# Antibody mutations against a streptococcal NAD(P)-binding protein

The target is an NAD(P)-binding domain-containing protein from Streptococcus.

Target sequence: MKIKRLIFISSVGSLNEVTQPFSRIALAAFKKLNPGYIEMHQRLVKVIESSDFDYTIIRPGSLINADKIAYSITHRDEPFKGLFVSRKSVADFVVNIIKSPNSYIQENIGLAE

Starting antibody Fv, each chain numbered sequentially: VH: EVQLQESGAELMKPGASVKISCKATGYIDDASIIEWIKQRPGHSLEWIGEIFEVEDEIYYNEKVKGKVTFTADASSNTAYMQLSSLTSEDSAVYYCARLTLAGTYWGQGTTLTVSS VL: DIELTQSPATLSVTPGDSVSLSCRASQSVLAFFHWYQQKSHESPRLLIKYASSRLSGIPSRFSGSGSGTDFTLSINSVETEDFGVYFCQQDYDFPYTFGGGTKLDIK

Computed backbone of the complex, before any changes:
Amino acid sequence: MKIKRLIFISSVGSLNEVTQPFSRIALAAFKKLNPGYIEMHQRLVKVIESSDFDYTIIRPGSLINADKIAYSITHRDEPFKGLFVSRKSVADFVVNIIKSPNSYIQENIGLAE
Amino acid sequence: EVQLQESGAELMKPGASVKISCKATGYIDDASIIEWIKQRPGHSLEWIGEIFEVEDEIYYNEKVKGKVTFTADASSNTAYMQLSSLTSEDSAVYYCARLTLAGTYWGQGTTLTVSS
Amino acid sequence: DIELTQSPATLSVTPGDSVSLSCRASQSVLAFFHWYQQKSHESPRLLIKYASSRLSGIPSRFSGSGSGTDFTLSINSVETEDFGVYFCQQDYDFPYTFGGGTKLDIK
């Protein structure tokens, strides 16, 4: 039986984990411009977390185009840490998982600074 | 400029209920959070809770659960806090604050006195 | 609940003195931490957001530092309009909480 490794890019807000007021207002503005997006990710995360896959779910904050690679890691049951994250930072985290494929197995990780 | 006007001072008897209003005037962002804060004389500030109407989110501090109810009327840009079954422990100044992406705005405070 | 412990409770100073006010959180709040000033018979006024970011219009003699659990508000060369009570606040997680306050009094 083959082990199936899954890396899934979700979104901040998919776990109802945003507790800081500025971040909550920003998320509300995003949801107004993108109806159904967060709800879709909430459903997808639920399906993935119910599976037997060796998954890692990544919840990036608001993506920006910056050269800086910097982020804090938020675990599943913590308030989301930060607001923005560069696309390069998310890519760096994915590459690090590929290099160490047994890292973050069945974990749901927020990324932002 | 956004300004918050709270309802006037209240003198109440124990067991009564009161409804404090917080009206915003000036330019108002569509998405804002209304915070309610209690300050008893000589005491610190205490977060009572908040209402975020556009998200249908209301949070109460567990210490006041069953005591307070938040409502809002978007058409008049007015938020309300109702306090029930008043006791002397409810005597305080009550502030509303409106949090937006553009800034944070505070009401002038409503003094509530509960006297037996 | 995340408790915020402010010290000292009262600080008596002469105008021109420099002071530091301390606030300690019972667990990390990262930088989701703010300082307020309240003068007698006034609403609280936000001075410093996110531990160290001074709001527009706040004099440069005010500065904030710290992260995680230990935070400091510094006032370099206190002026007469600075007397009042200073509160720290966290909005990292519910319920949001305030410190007990530090009263800055004239000596």

All structures and outcomes here are computed predictions, not laboratory measurements.

## Contacts with target T19 to K31

Q: Round 1 combines heavy-chain E55G and L99K with light-chain F32Y and F94Y. Originally, E55 touches target A28 and salt-bridges target K31, while L99 touches target P21, F32 target Q20, and F94 target T19 and R24. What happens?

A: Predicted affinity decreases sharply, so the start remains the incumbent. G55 makes no steady contact, and both light-chain Y94 and heavy-chain E50 lose target R24. Disrupted charge pairing and a lysine against nonpolar target P21 are plausible causes.

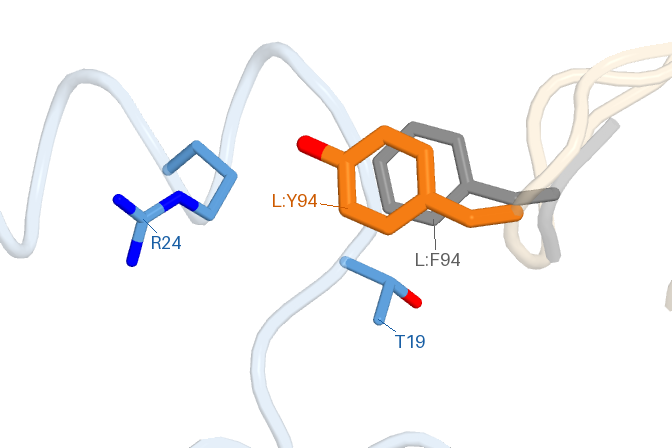
Light-chain F94Y near target T19 and R24, with the old side chain gray, the new one orange and target residues blue. Each close-up shows one of several predicted models, with close polar atoms joined by dashes; a bond that most other predictions lack is treated as absent in the text.

Q: Round 2 tries light-chain F33L and F94A. F33 has no steady target contact, whereas F94 rests against target T19 and R24. How does the pair fare?

A: Predicted affinity barely moves, and the incumbent stays. Neither new residue holds a target contact, suggesting that the ring at 94 is dispensable.

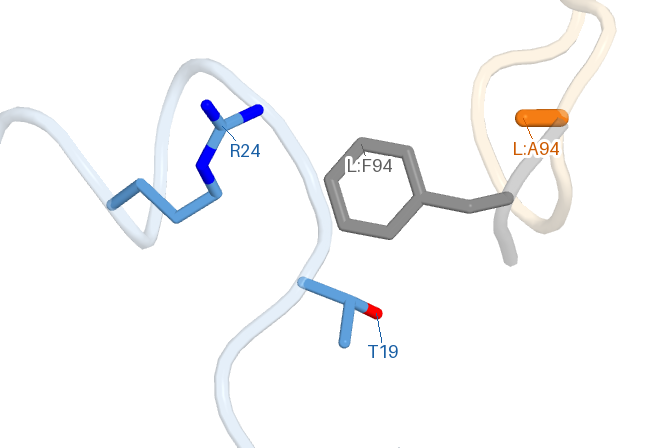
Light-chain F94A near target T19 and R24.

Q: Round 3 makes heavy-chain T100W, which grazes target I25 as threonine, and light-chain F32Y, beside target Q20. What do larger side chains do?

A: The design is predicted to bind about equally and is not kept. Contacts are unchanged, so the added bulk apparently finds nothing to grip.

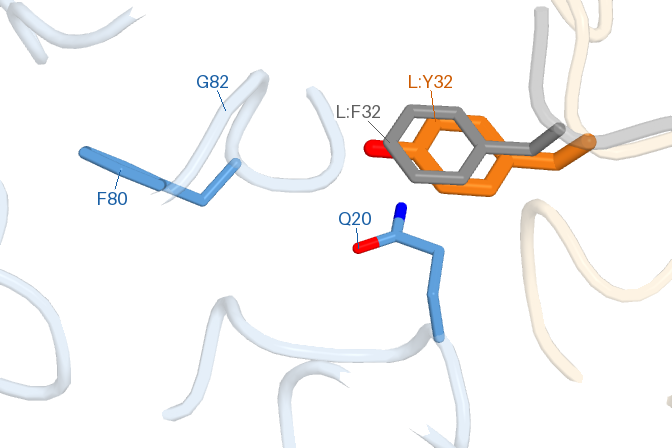
Light-chain F32Y near target Q20, F80 and G82.

Q: Round 4 pairs heavy-chain E55P with light-chain D91S. E55 contacts target A28 and K31, and D91 touches target P21. What follows?

A: This is a far poorer predicted binder, with no reliable bound arrangement, and it is dropped. Both rounds removing E55 fare badly, hinting that its salt bridge matters, though neither isolates it.

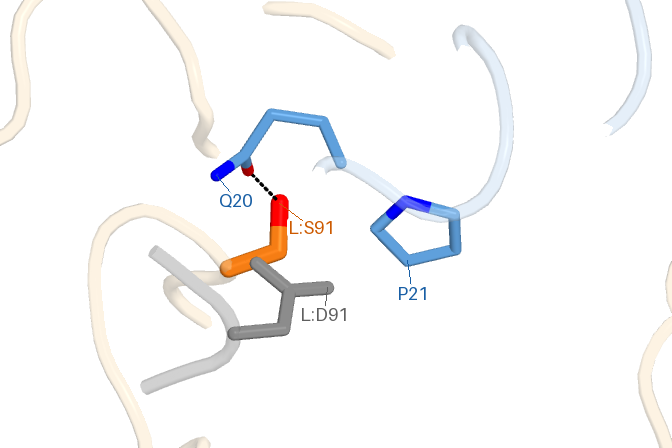
Light-chain D91S near target Q20 and P21.

## The light-chain loops and their neighbors

Q: Round 5 introduces light-chain L30S, A31I, Y92L and F94P. L30 touches target K81, A31 has no steady contact, Y92 touches target P79 and hydrogen-bonds through backbone to target T19 and Q20, and F94 meets target T19 and R24. What is the result?

A: The set is expected to enhance affinity and becomes the incumbent. I31 reaches target L83, and light-chain F32 gains target K81, G82 and L83. L92 keeps the backbone bonds, P94 retains target T19, and S30 only grazes the target. Broader nonpolar packing may explain the gain, but no single mutation can be credited.

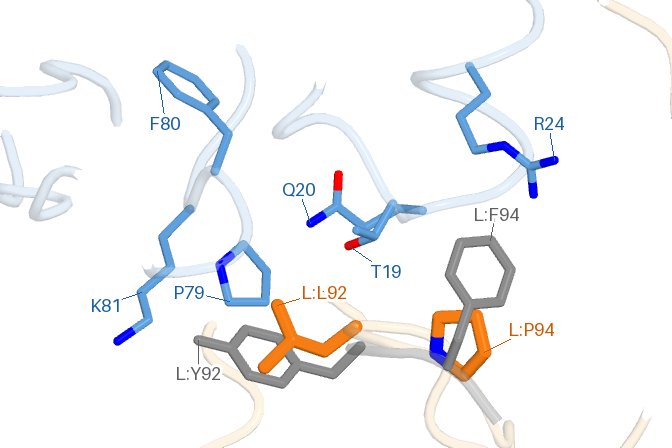
Light-chain Y92L and F94P near target T19, Q20, R24 and P79 to K81.

Q: Light-chain D93 now touches target T19 and P79. What does D93Q do in round 6?

A: Predicted affinity holds level, so D93 stays. Glutamine keeps only target P79, and the negative charge seems unnecessary.

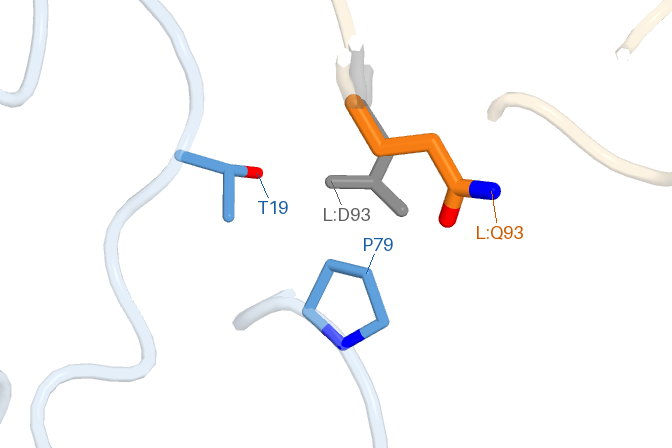
Light-chain D93Q near target T19 and P79.

Q: Round 7 changes the same residue with light-chain D93E, adding heavy-chain D29S, A102E and G103E at positions without steady target contact. Does binding shift?

A: No appreciable change is predicted, and the incumbent stands. None of the new residues engages the target steadily, so the glutamates presumably lack partners.

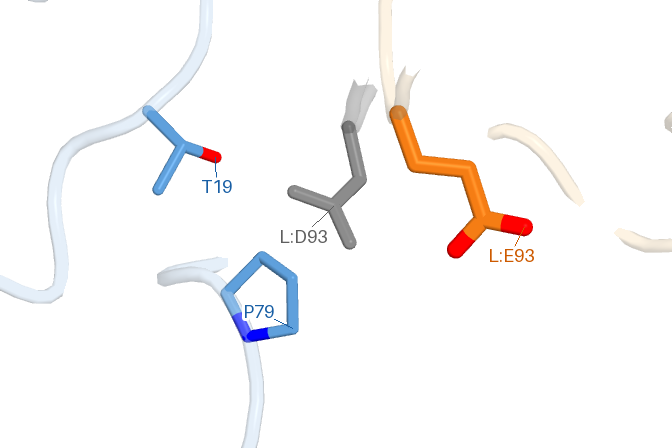
Light-chain D93E near target T19 and P79.

Q: Light-chain Y96 lies against target P21 and hydrogen-bonds to target R24 and the T19 backbone. How does Y96L fare in round 8?

A: It is a comparable predicted binder and is not adopted. Leucine loses the hydrogen bonds and only brushes target P21. The contacts do not explain this tolerance.

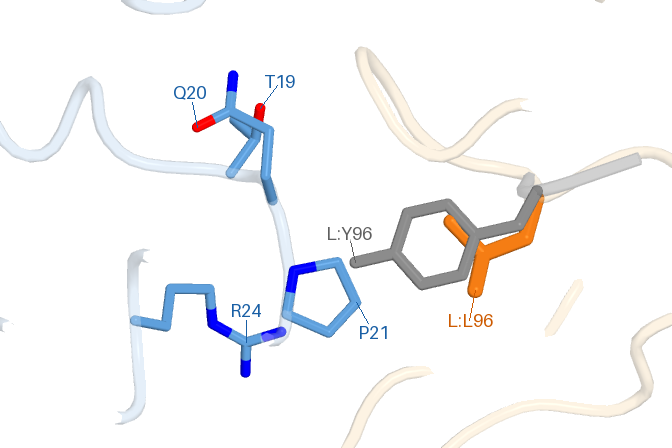
Light-chain Y96L near target T19, Q20, P21 and R24.

Q: Round 9 combines heavy-chain T100N with light-chain I31V, F32L and D91Y. T100 grazes target F22 and I25, I31 touches target L83, F32 spans target Q20 and K81 to L83, and D91 meets target P21. What happens?

A: The design is predicted to bind worse and is discarded. Y91 adds a backbone hydrogen bond to target Q20, but V31 loses contact and L32 keeps only target Q20. The smaller side chains probably leave the patch around target L83 uncovered.

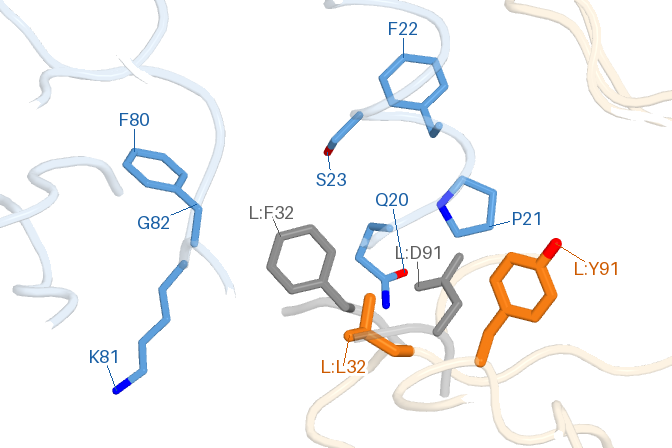
Light-chain F32L and D91Y near target Q20 to S23 and F80 to G82.

Q: Round 10 tries heavy-chain L99R and light-chain S30R. L99 touches target P21, and S30 skims target K81 and G82. How do the arginines fare?

A: They are expected to reduce affinity, leaving the incumbent in place. R99 contacts target P21, F22 and I25, and R30 hydrogen-bonds to target S72 and the K81 backbone. However, light-chain L92 loses target T19 and P79. Placing a charge among nonpolar residues may be costly, as suspected for heavy-chain L99K.

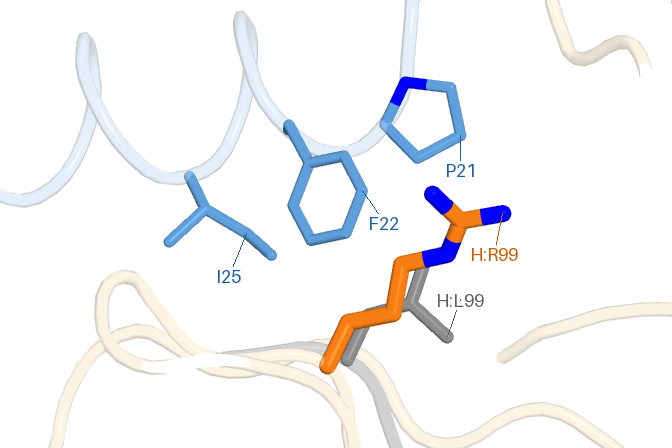
Heavy-chain L99R near target P21, F22 and I25.

## Heavy-chain CDR-H1

Q: Heavy-chain D29 has no steady target contact. What does D29S do alone in round 11?

A: Predicted affinity is essentially unchanged, and D29 remains. Serine makes no steady contact either, consistent with a position outside the interface.

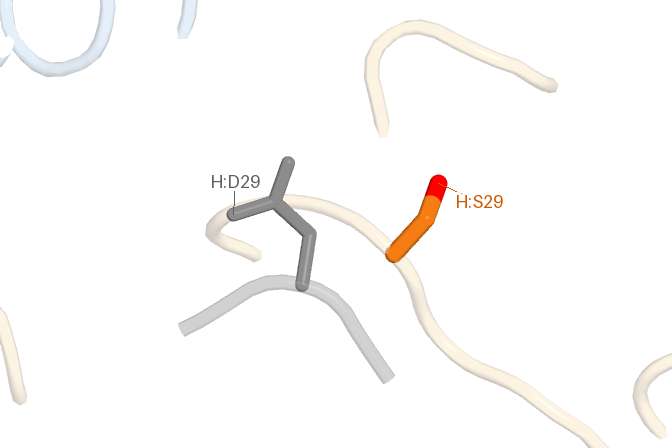
Heavy-chain D29S, with no target residue close enough to draw.

Q: Heavy-chain A31 only brushes target I25. What does round 12's A31L bring?

A: It gives a better predicted binder and the new incumbent. Leucine settles against target A29 and K32, probably covering helix surface that alanine cannot reach. Lysine's hydrocarbon stem can be a good partner for a nonpolar side chain.

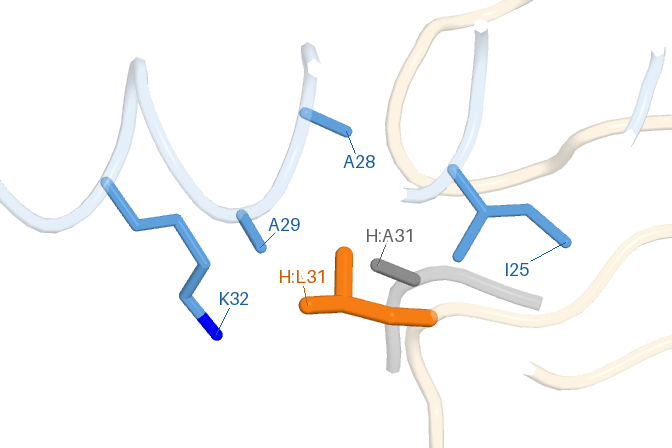
Heavy-chain A31L near target I25, A28, A29 and K32.

Q: Round 13 replaces that leucine, now against target A29 and K32, through heavy-chain L31S. What changes?

A: Predicted affinity decreases, so leucine stays. Serine hydrogen-bonds to target K32 but gives up the packing. An exposed hydrogen bond competes with water and seems worth less here.

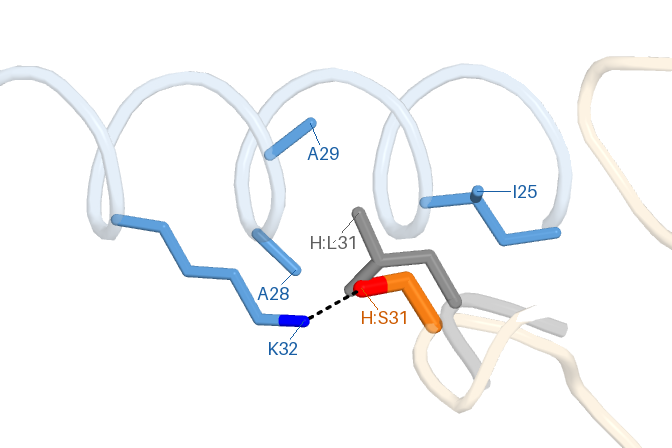
Heavy-chain L31S near target I25, A28, A29 and K32.

## Around target F22 and P79

Q: Round 14 pairs heavy-chain T104V with light-chain A51P. T104 grazes target F22, and A51 has no steady contact. What is the effect?

A: The pair is predicted to bind better and becomes the incumbent. V104 and light-chain H34 and K49 now pack against target F22, though heavy-chain D30 loses its salt bridge to target K32. Swapping a hydroxyl for a methyl plausibly suits the aromatic ring, but P51, still without contact, could help by stiffening its loop.

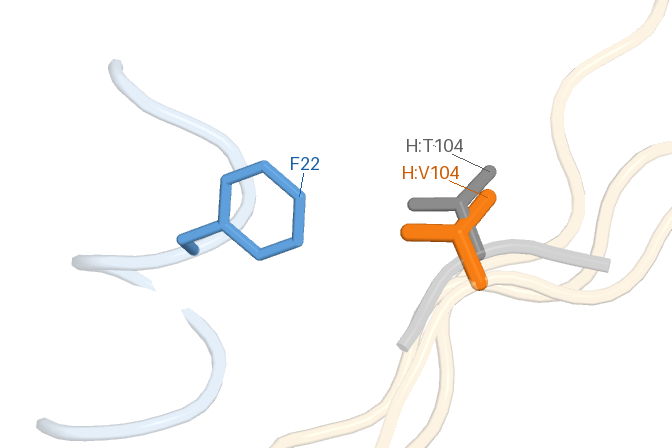
Heavy-chain T104V near target F22.

Q: Round 15 tries light-chain K49M and L92H. Framework residue K49 touches target F22, while L92 touches target P79 and makes backbone bonds to target T19 and Q20. What results?

A: Predicted affinity decreases greatly, and both mutations are dropped. M49 keeps its contact and H92 its backbone bonds, but H92 loses target P79, and light-chain F32 and Y50 lose target L83. Loosening on this side may be responsible, though either mutation could cause it.

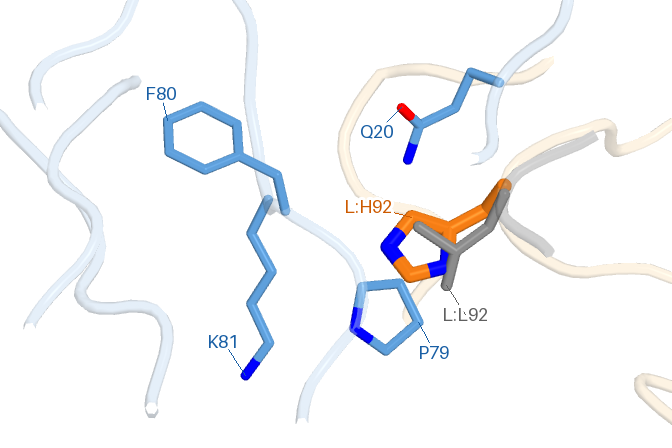
Light-chain L92H near target Q20 and P79 to K81.

Q: Round 16 combines heavy-chain T100K with light-chain S30N, D91T and L92F. T100 grazes target F22 and I25, S30 touches target K81, D91 meets target P21, and L92 retains its links to target T19, Q20 and P79. How does it fare?

A: It is a poorer predicted binder and is not kept. N30 hydrogen-bonds to the target G82 backbone, but F92 shifts from target P79 to K81 and loses the bond to target T19. That shift may contribute, although the starting tyrosine shows that a ring can fit here.

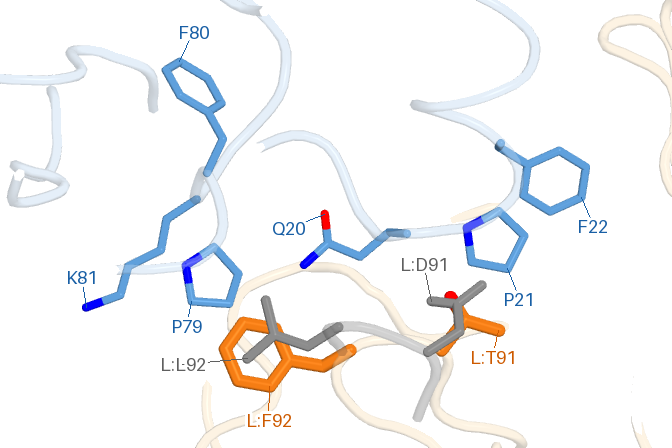
Light-chain L92F and D91T near target Q20 to F22 and P79 to K81.

## What the predictions favor

The best design comes from round 14 and is predicted to bind far better than the start. It carries heavy-chain A31L and T104V with light-chain L30S, A31I, A51P, Y92L and F94P.

Its sequence: VH: EVQLQESGAELMKPGASVKISCKATGYIDDLSIIEWIKQRPGHSLEWIGEIFEVEDEIYYNEKVKGKVTFTADASSNTAYMQLSSLTSEDSAVYYCARLTLAGVYWGQGTTLTVSS VL: DIELTQSPATLSVTPGDSVSLSCRASQSVSIFFHWYQQKSHESPRLLIKYPSSRLSGIPSRFSGSGSGTDFTLSINSVETEDFGVYFCQQDLDPPYTFGGGTKLDIK

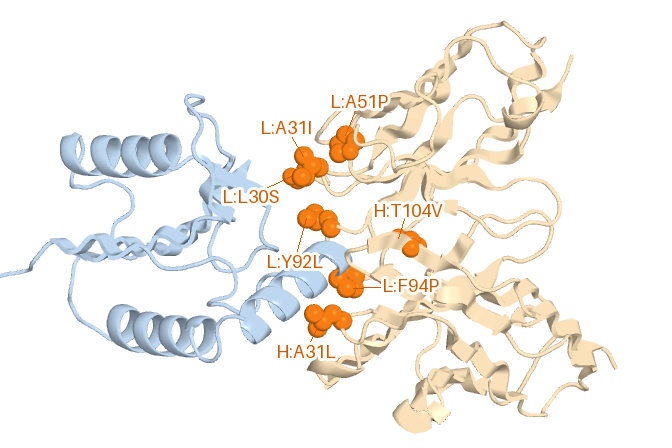
The final complex, with the target pale blue, the antibody pale orange and side chains that differ from the start as orange spheres.

Along the target's helical surface, the predictions favor nonpolar cover. Heavy-chain L31, the clearest single gain, lies against target A28, A29 and K32, while heavy-chain I33, F52, L99, L101 and V104 cover target P21 to A28. Acidic partners accompany this packing: heavy-chain E50 and E57 for target R24, and heavy-chain E55 for target K31.

Against target P79 to L83, they favor substantial hydrophobic side chains at light-chain 31, 32 and 92, with position 92 also keeping its backbone bonds to target T19 and Q20. Light-chain 93, 94 and 96 and heavy-chain 29 appear tolerant.

Avoid trading heavy-chain L31's packing for a hydrogen bond. On the weaker evidence of combined mutations, also avoid removing heavy-chain E55, putting a positive charge at heavy-chain 99, shrinking light-chain I31 and F32, or replacing light-chain D91 or L92.